# Nanobody edits against a Haliscomenobacter gliding motility-associated protein

The target is the gliding motility-associated C-terminal domain-containing protein from Haliscomenobacter.

Target sequence: MTTATTAPDYPHTENTNTCACEIYVPNVFSPNGDSKNDVFKAVPGTSCSLSQFSLKVFDRFGAMVFESSSTDEGWDGSFKGQNAPSATYIYVVQYELNEDTKKLPKVNSGSVALIR

Starting nanobody, numbered sequentially along the chain: QVQLQESGGGLVQAGGSLRLSCTTSGRTSNTANMSWFRQAPGEEREFVGAILVSTGTTYYADSVKGRFTISRDNAKNTFYLQMNSLKTEDTAVYYCAALRQGEGDIEGDDRDYWGQGTQVTVSS

Predicted structure:
Amino acid sequence: MTTATTAPDYPHTENTNTCACEIYVPNVFSPNGDSKNDVFKAVPGTSCSLSQFSLKVFDRFGAMVFESSSTDEGWDGSFKGQNAPSATYIYVVQYELNEDTKKLPKVNSGSVALIR
Amino acid sequence: QVQLQESGGGLVQAGGSLRLSCTTSGRTSNTANMSWFRQAPGEEREFVGAILVSTGTTYYADSVKGRFTISRDNAKNTFYLQMNSLKTEDTAVYYCAALRQGEGDIEGDDRDYWGQGTQVTVSS
Repeated sequence: MTTATTAPDYPHTENTNTCACEIYVPNVFSPNGDSKNDVFKAVPGTSCSLSQFSLKVFDRFGAMVFESSSTDEGWDGSFKGQNAPSATYIYVVQYELNEDTKKLPKVNSGSVALIR
Repeated sequence: QVQLQESGGGLVQAGGSLRLSCTTSGRTSNTANMSWFRQAPGEEREFVGAILVSTGTTYYADSVKGRFTISRDNAKNTFYLQMNSLKTEDTAVYYCAALRQGEGDIEGDDRDYWGQGTQVTVSS
């Protein structure tokens, strides 16, 4: 539920064309067990209202090495019980934004370096 | 730069089928989304469908779901729009479009690259 009372009548509420959800996706991670950058995941901004989400990661040959439908899950750099090699991988984040009464399908794709 | 070339348009009877091709060339490694749009005379350009290049996931406008299928042939750098059960209201110029990697709307017409278009005419 809400954690704070919304103040009424302040003059700039509800007028945003930049209330847009931004999903941050890092371009590098280092799964070495130091609890820093050990997991590759998408980080939605606090203003994101999503009805669908997936993160997929592919190696340079097009094989999928990771898939999740949860924003809380990430790739620890393992694949089939083995450490995936240090390399550049392709990520694809597919999601739907809830905007008023409609859902907008969106994609965020790019590259991520796994460094060991 | 990415170059897009549509082909396969023509005249077809209602209820018939037609397959459009979109051949890509140039720097295609950064392409995230290939899409088809159409525009009938006097109307705004309308989203038809899209395929995400890396995942193969497809999206379709409600007006074409179940009748149109997008597929690809990576060896030929070609994307296809298979159109079945065609109706006279499918008559339009069909455009192939591409969106580069980054964040984008899957169904939006703010595409980075567009083809020249190919005419599809469906006769009753």

All structures here are computed, and the effect of each edit is inferred from the predicted interface rather than measured.

## The CDR3 loop and the target strand

What happens when the binder's CDR3 loop takes the edit Gly104Lys?

The edit is predicted to destabilize the complex, so the starting design remains the current lead. Gly104 makes a backbone-to-backbone hydrogen bond with Val107, in a strand of the target. The lysine candidate cannot be placed on the target with confidence, so its contacts are unknown. A long side chain may be hard to fit where the main chains come so close.

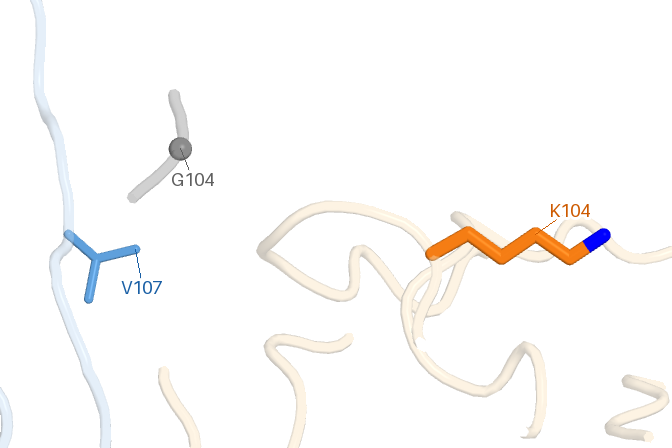
Gly104Lys overlaid on the lead's pose near target Val107, with the old side chain in gray, the new one in orange and the target in blue. The close-ups each come from a single predicted structure, whose polar contacts are dashed; the text follows the consensus of the predictions, so the two can differ.

How does Gly102Asp, in the same loop, compare with the current lead?

It is also predicted to destabilize the complex. The backbone of binder Gly102 hydrogen bonds to that of target Ser109, further along the same strand, and no reliable arrangement emerges with aspartate. Glycine takes up little room and allows backbone angles that other residues resist, and either property could matter for this pairing.

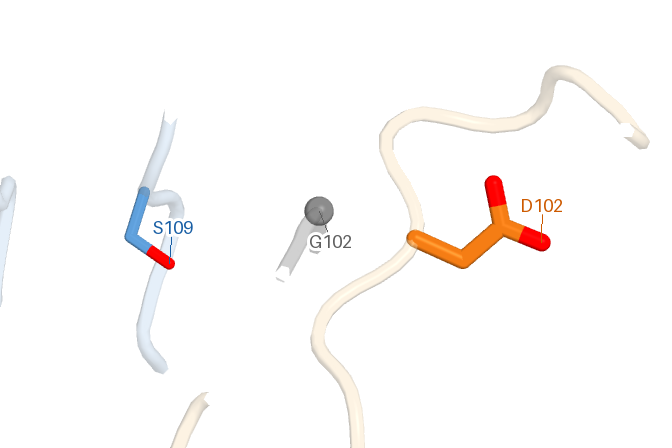
Gly102Asp superimposed on the lead's pose, beside target Ser109.

What about a smaller, uncharged residue there, as in Gly102Ser?

Serine, too, is predicted to destabilize the complex. The binder's position becomes uncertain, and with it the backbone bond to target Ser109. Since serine is neutral, aspartate's charge is unlikely to be the whole problem at this position.

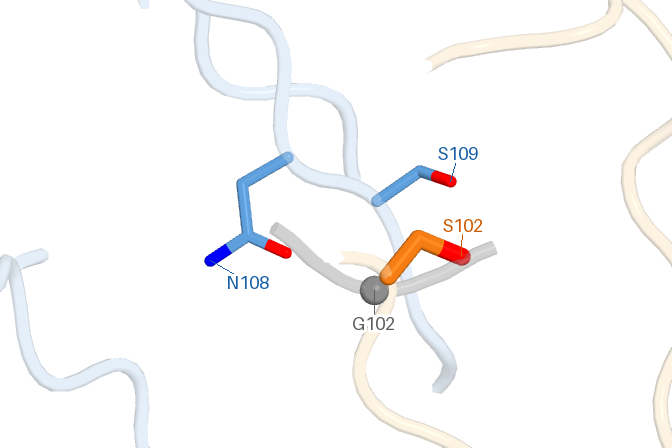
Gly102Ser, shown with target Asn108 and Ser109.

What does Glu103Ser do, between those glycines?

This candidate is predicted to destabilize the complex. Binder Glu103 hydrogen bonds to target Tyr95 and rests against Lys106 and Asn108. The serine version has no dependable docking to inspect, but its hydroxyl probably sits too close to the backbone to reach the same partners.

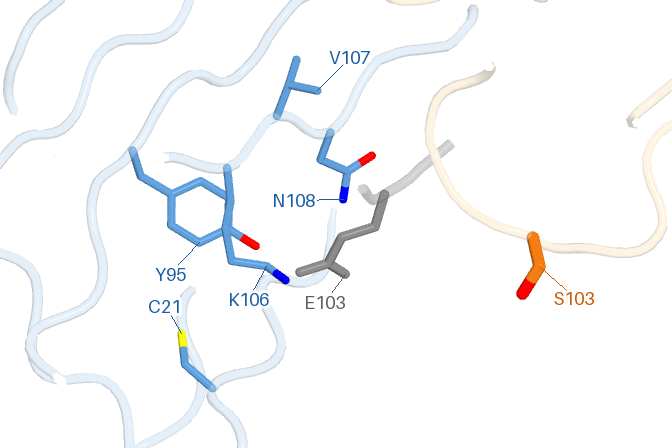
Glu103Ser laid over the lead's pose, with target residues including Tyr95, Lys106 and Asn108.

## Position 52 in CDR2

How does the binder respond to Leu52Thr?

The predicted effect is to destabilize the complex. Leu52 lies against target Gln94 and Val107, so CDR2 touches the same valine whose backbone pairs with CDR3. With threonine, the binding geometry is unresolved. This shorter, more polar side chain may be unable to supply leucine's nonpolar contact.

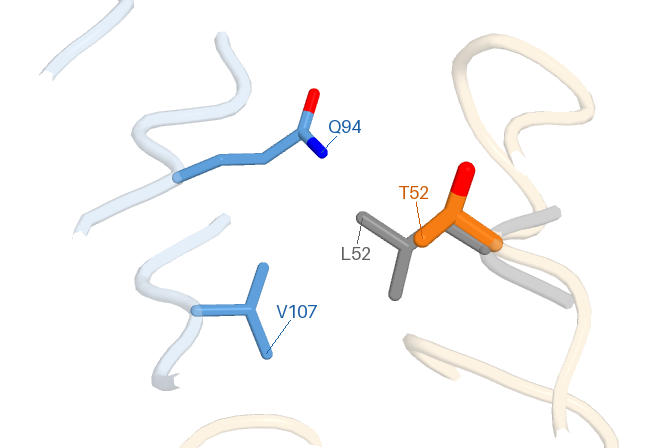
Leu52Thr overlaid on the lead's pose, next to target Gln94 and Val107.

And a longer side chain, with Leu52Arg?

Arginine is likewise predicted to destabilize the complex. No trustworthy placement shows what replaces leucine's contacts with target Gln94 and Val107. Arginine has ample reach, but it ends in a charged group that would be costly to shield from water against a valine.

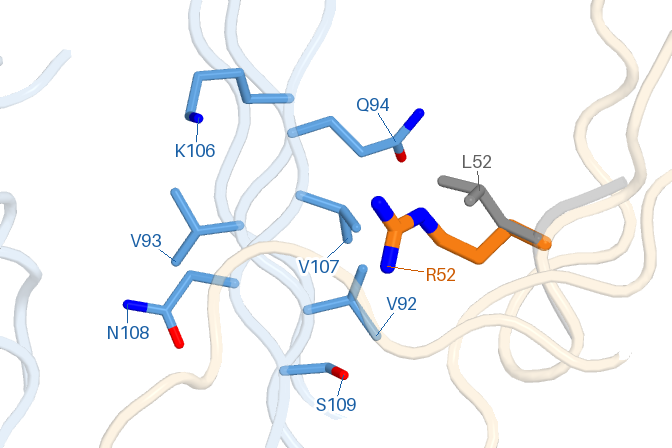
Leu52Arg superimposed on the lead's pose, among target residues including Val92, Gln94 and Val107.

Where does the aromatic edit Leu52Phe leave the design?

It is predicted to destabilize the complex, and the current lead keeps its leucine. Phenylalanine is hydrophobic too, yet this candidate finds no convincing fit against target Gln94 and Val107. Nonpolar character alone therefore seems insufficient, and a broad, rigid ring may suit the space less well than a branched chain.

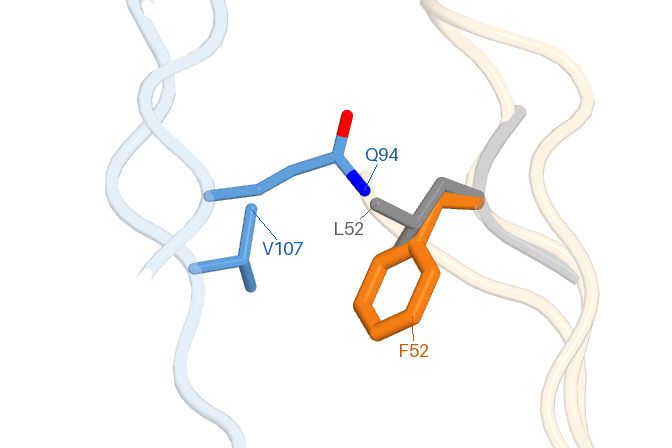
Leu52Phe set onto the lead's pose, with target Gln94 and Val107.

## Side chains along CDR3

What follows from reversing a charge with Glu103Arg?

The reversal is predicted to destabilize the complex. Binder Glu103 can accept a hydrogen bond from target Tyr95 and carries a negative charge beside target Lys106. Arginine would bring a donor and a positive charge instead, though its actual contacts are uncertain. Together with the serine result, this suggests that both reach and acidic chemistry matter here.

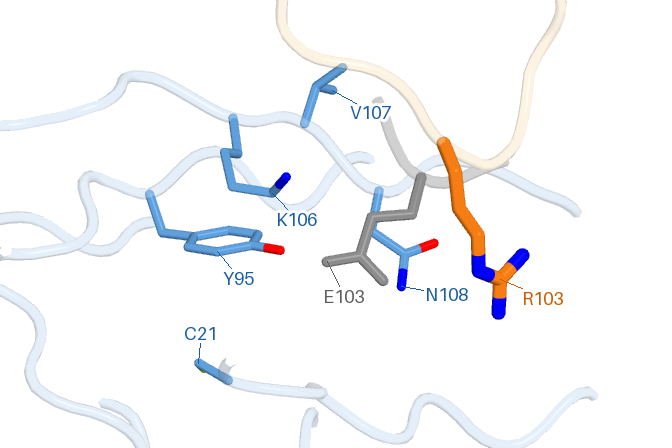
Glu103Arg overlaid on the lead's pose, near target Tyr95, Lys106 and Asn108.

How does the candidate with Ile106Gln fare?

Its edit is predicted to destabilize the complex. Binder Ile106 forms a main-chain hydrogen bond with target Pro105 and nestles against Pro105, Lys106 and Val107. Glutamine could in principle keep the backbone bond, but the candidate has no well-defined binding position. A likely cost is the exchange of a compact hydrophobic side chain for a flexible, polar one.

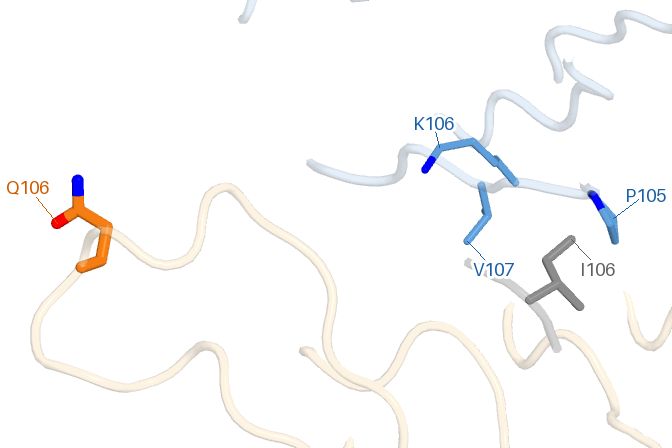
Ile106Gln laid over the lead's pose, alongside target Pro105, Lys106 and Val107.

## CDR2 and the target's sheet

What is the effect of Ser54Asp in CDR2?

Aspartate here is predicted to destabilize the complex. Binder Ser54 only grazes target Phe58, Ile90 and Val92, a hydrophobic group of strand residues. The edited binder cannot be positioned reliably, but a short, charged side chain would plausibly lose water near this patch and gain little in return.

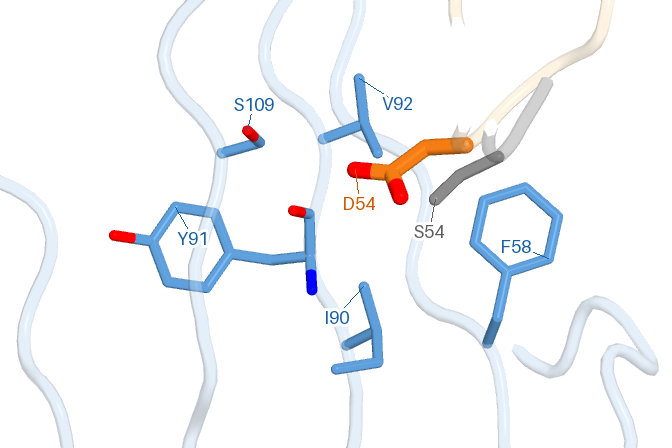
Ser54Asp superimposed on the lead's pose, with target residues including Phe58, Ile90 and Val92.

What about the neighbouring edit, Thr55Asn?

This one is predicted to destabilize the complex as well. Binder Thr55 sits against target Phe58 and Val92, while the asparagine candidate's contacts remain undetermined. Threonine offers a methyl group to such nonpolar neighbours, and an amide is probably a poor substitute.

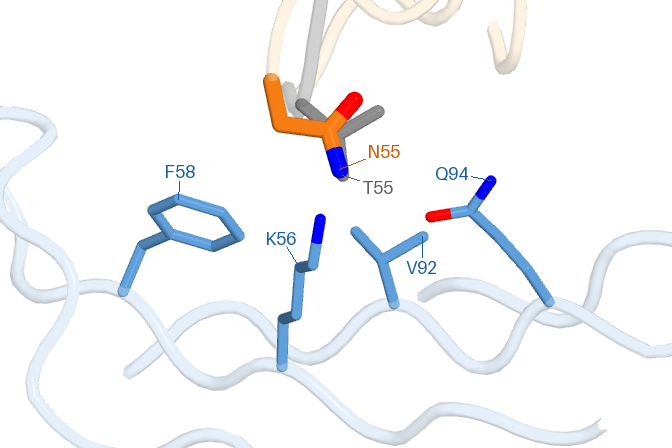
Thr55Asn set onto the lead's pose, near target Lys56, Phe58, Val92 and Gln94.

## Around target Pro105

How does Tyr59Gln in the binder's CDR2 change the picture?

Replacing the tyrosine is predicted to destabilize the complex. Tyr59 hydrogen bonds to target Gln94 and leans on target Pro105, and without it the prediction settles on no clear arrangement. Glutamine can also form hydrogen bonds, but it lacks the flat aromatic face that often suits a proline ring, which may account for the difference.

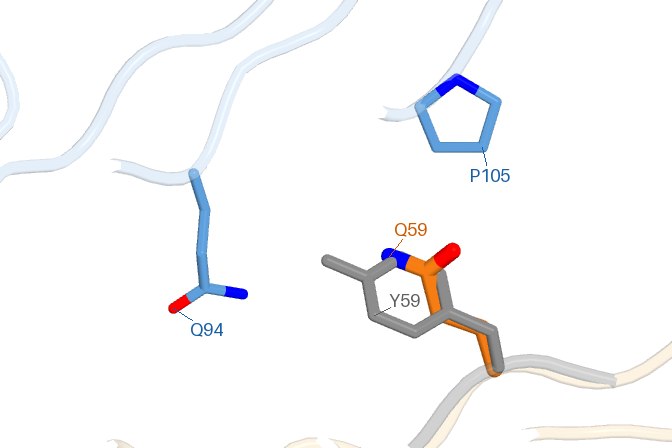
Tyr59Gln overlaid on the lead's pose, beside target Gln94 and Pro105.

What comes of Glu107Asn in the binder's CDR3?

The edit is predicted to destabilize the complex. Binder Glu107 touches target Pro105 without a hydrogen bond or salt bridge to the target, and the asparagine candidate's placement is doubtful. Both length and charge change, and the contacts do not reveal which matters.

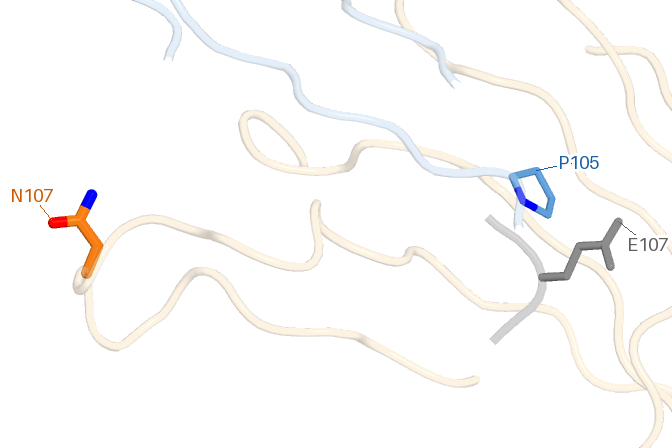
Glu107Asn laid over the lead's pose, next to target Pro105.

## Around target Ser109 and Ile90

How does a branched residue behave in CDR3, with Gly102Thr?

Threonine is predicted to destabilize the complex, leaving the starting design as the current lead. As with aspartate and serine, there is no credible docking in which to check the backbone bond to target Ser109. The simplest inference from all three is that this position needs glycine's small size or its backbone freedom.

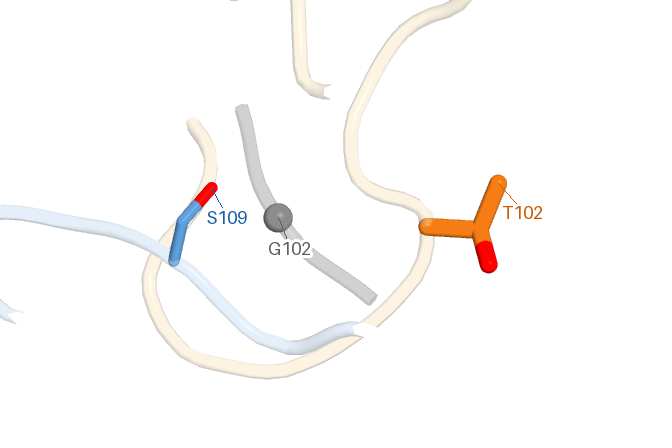
Gly102Thr superimposed on the lead's pose, with target Ser109.

What happens one residue earlier, with Gln101Phe?

This edit is predicted to stabilize the complex by a large margin, and the candidate becomes the current lead. Binder Gln101 makes only glancing contact with target Ile90, Ser109 and Gly110, whereas phenylalanine settles against those same residues. Isoleucine offers a hydrophobic surface, and glycine leaves room for a ring to approach the strand. The gain probably comes from covering a patch that the polar glutamine leaves mostly unused.

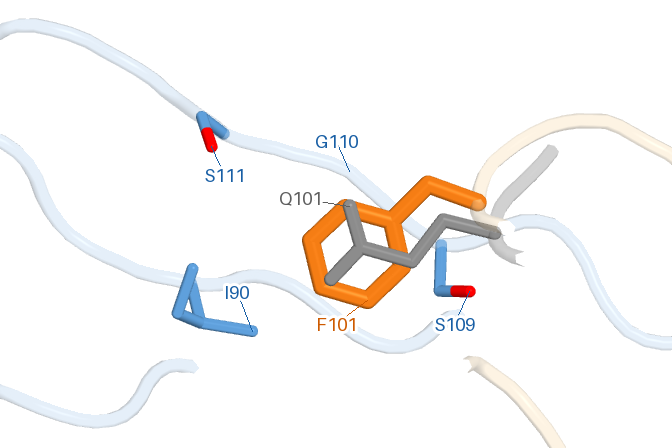
Gln101Phe, shown with target Ile90, Ser109, Gly110 and Ser111.

With Phe101 in place, what does Ser54Arg do in CDR2?

It is predicted to stabilize the complex further, so the current lead now carries both edits. In the Phe101 design, binder Ser54 rests on target Phe58, while arginine lies against target Ile90 and Val92 instead. Its long hydrocarbon stem may cover these residues while keeping the charge in water, which the short aspartate tried in the starting design could hardly do. The model shows no salt bridge from Arg54 to the target.

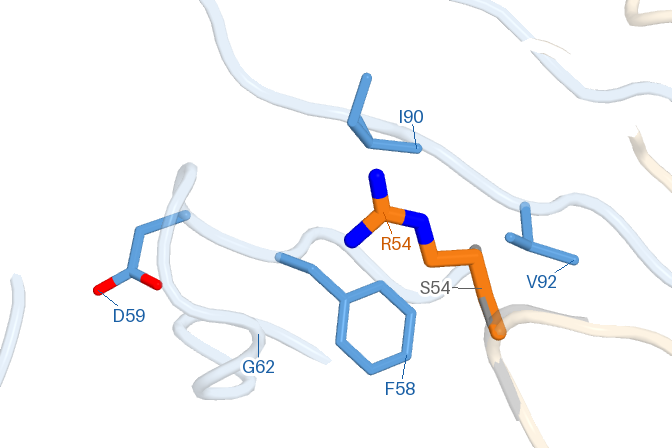
Ser54Arg, shown with target Phe58, Asp59, Gly62, Ile90 and Val92.

## Around target Val107

How does this lead respond to Leu52Ser?

The edit is predicted to destabilize the complex severely and is not kept. Binder Leu52 still contacts target Gln94 and Val107 in the current lead, and with serine the binder no longer docks convincingly, even with Phe101 and Arg54 present. Smaller, charged and aromatic replacements all fall short, which suggests a need for leucine's particular shape as well as its hydrophobicity.

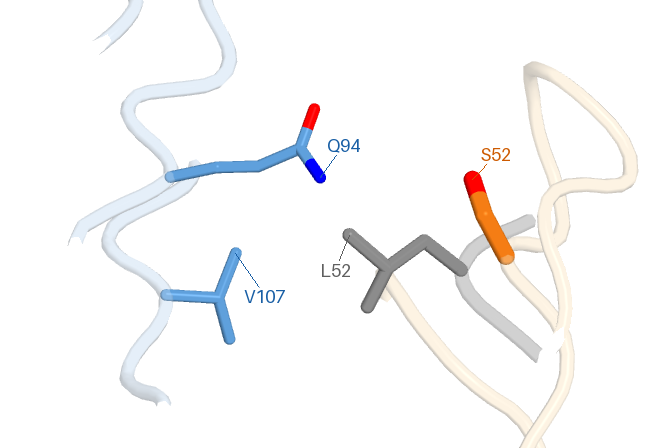
Leu52Ser overlaid on the lead's pose, near target Gln94 and Val107.

What does an aromatic ring do in CDR3, with Gly104Tyr?

It is predicted to destabilize the complex greatly, and the current lead stays as it is. Binder Tyr104 keeps glycine's backbone hydrogen bond with target Val107 and adds packing against that residue, so the contacts do not explain the loss. Strain or crowding in the loop would fit both this result and the lysine one, but remains a conjecture.

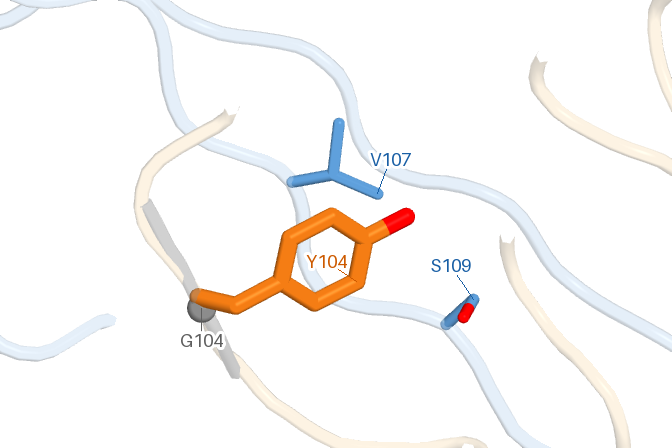
Gly104Tyr, shown with target Val107 and Ser109.

## The interface as a whole

The best design of the series combines Gln101Phe and Ser54Arg. Together they are predicted to stabilize the complex greatly relative to the start, and the modelled interface is of moderate confidence.

Its sequence: QVQLQESGGGLVQAGGSLRLSCTTSGRTSNTANMSWFRQAPGEEREFVGAILVRTGTTYYADSVKGRFTISRDNAKNTFYLQMNSLKTEDTAVYYCAALRFGEGDIEGDDRDYWGQGTQVTVSS

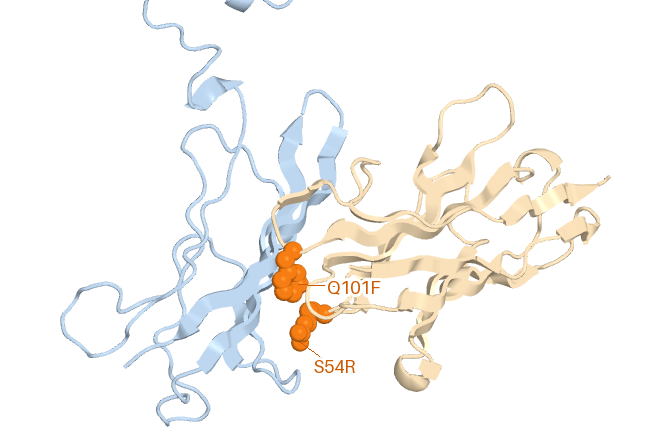
The whole final complex, with the target in pale blue, the binder in pale orange and the side chains from Ser54Arg and Gln101Phe as orange spheres.

So what does this target want from a binder?

The predictions favor a CDR3 that pairs with a target strand, with the backbones of binder Gly102, Gly104 and Ile106 bonded to target Ser109, Val107 and Pro105, respectively. Around that pairing, they favor an aromatic ring at binder position 101 over target Ile90 and Gly110, a long acidic side chain at 103 that reaches target Tyr95, a hydrophobic one at 106, and glutamate over asparagine at 107. Binder Asp105 forms a modelled salt bridge with target Lys106, though no edit tests its value.

In CDR2, the predictions favor leucine at 52, with arginine at 54 and threonine at 55 covering the target's hydrophobic patch of Phe58, Ile90 and Val92. Binder Tyr59 links target Gln94 and Pro105, and the untested binder Thr57 also hydrogen bonds to Gln94.

The predictions argue against adding side chains at the binder's glycines 102 and 104, reshaping Leu52, shortening Glu103 or reversing its charge, placing aspartate at 54, and putting polar amides at 55, 59 or 106. They favor extra packing where an existing side chain makes limited use of a nonpolar surface, provided the glycines that pair with the strand are left alone.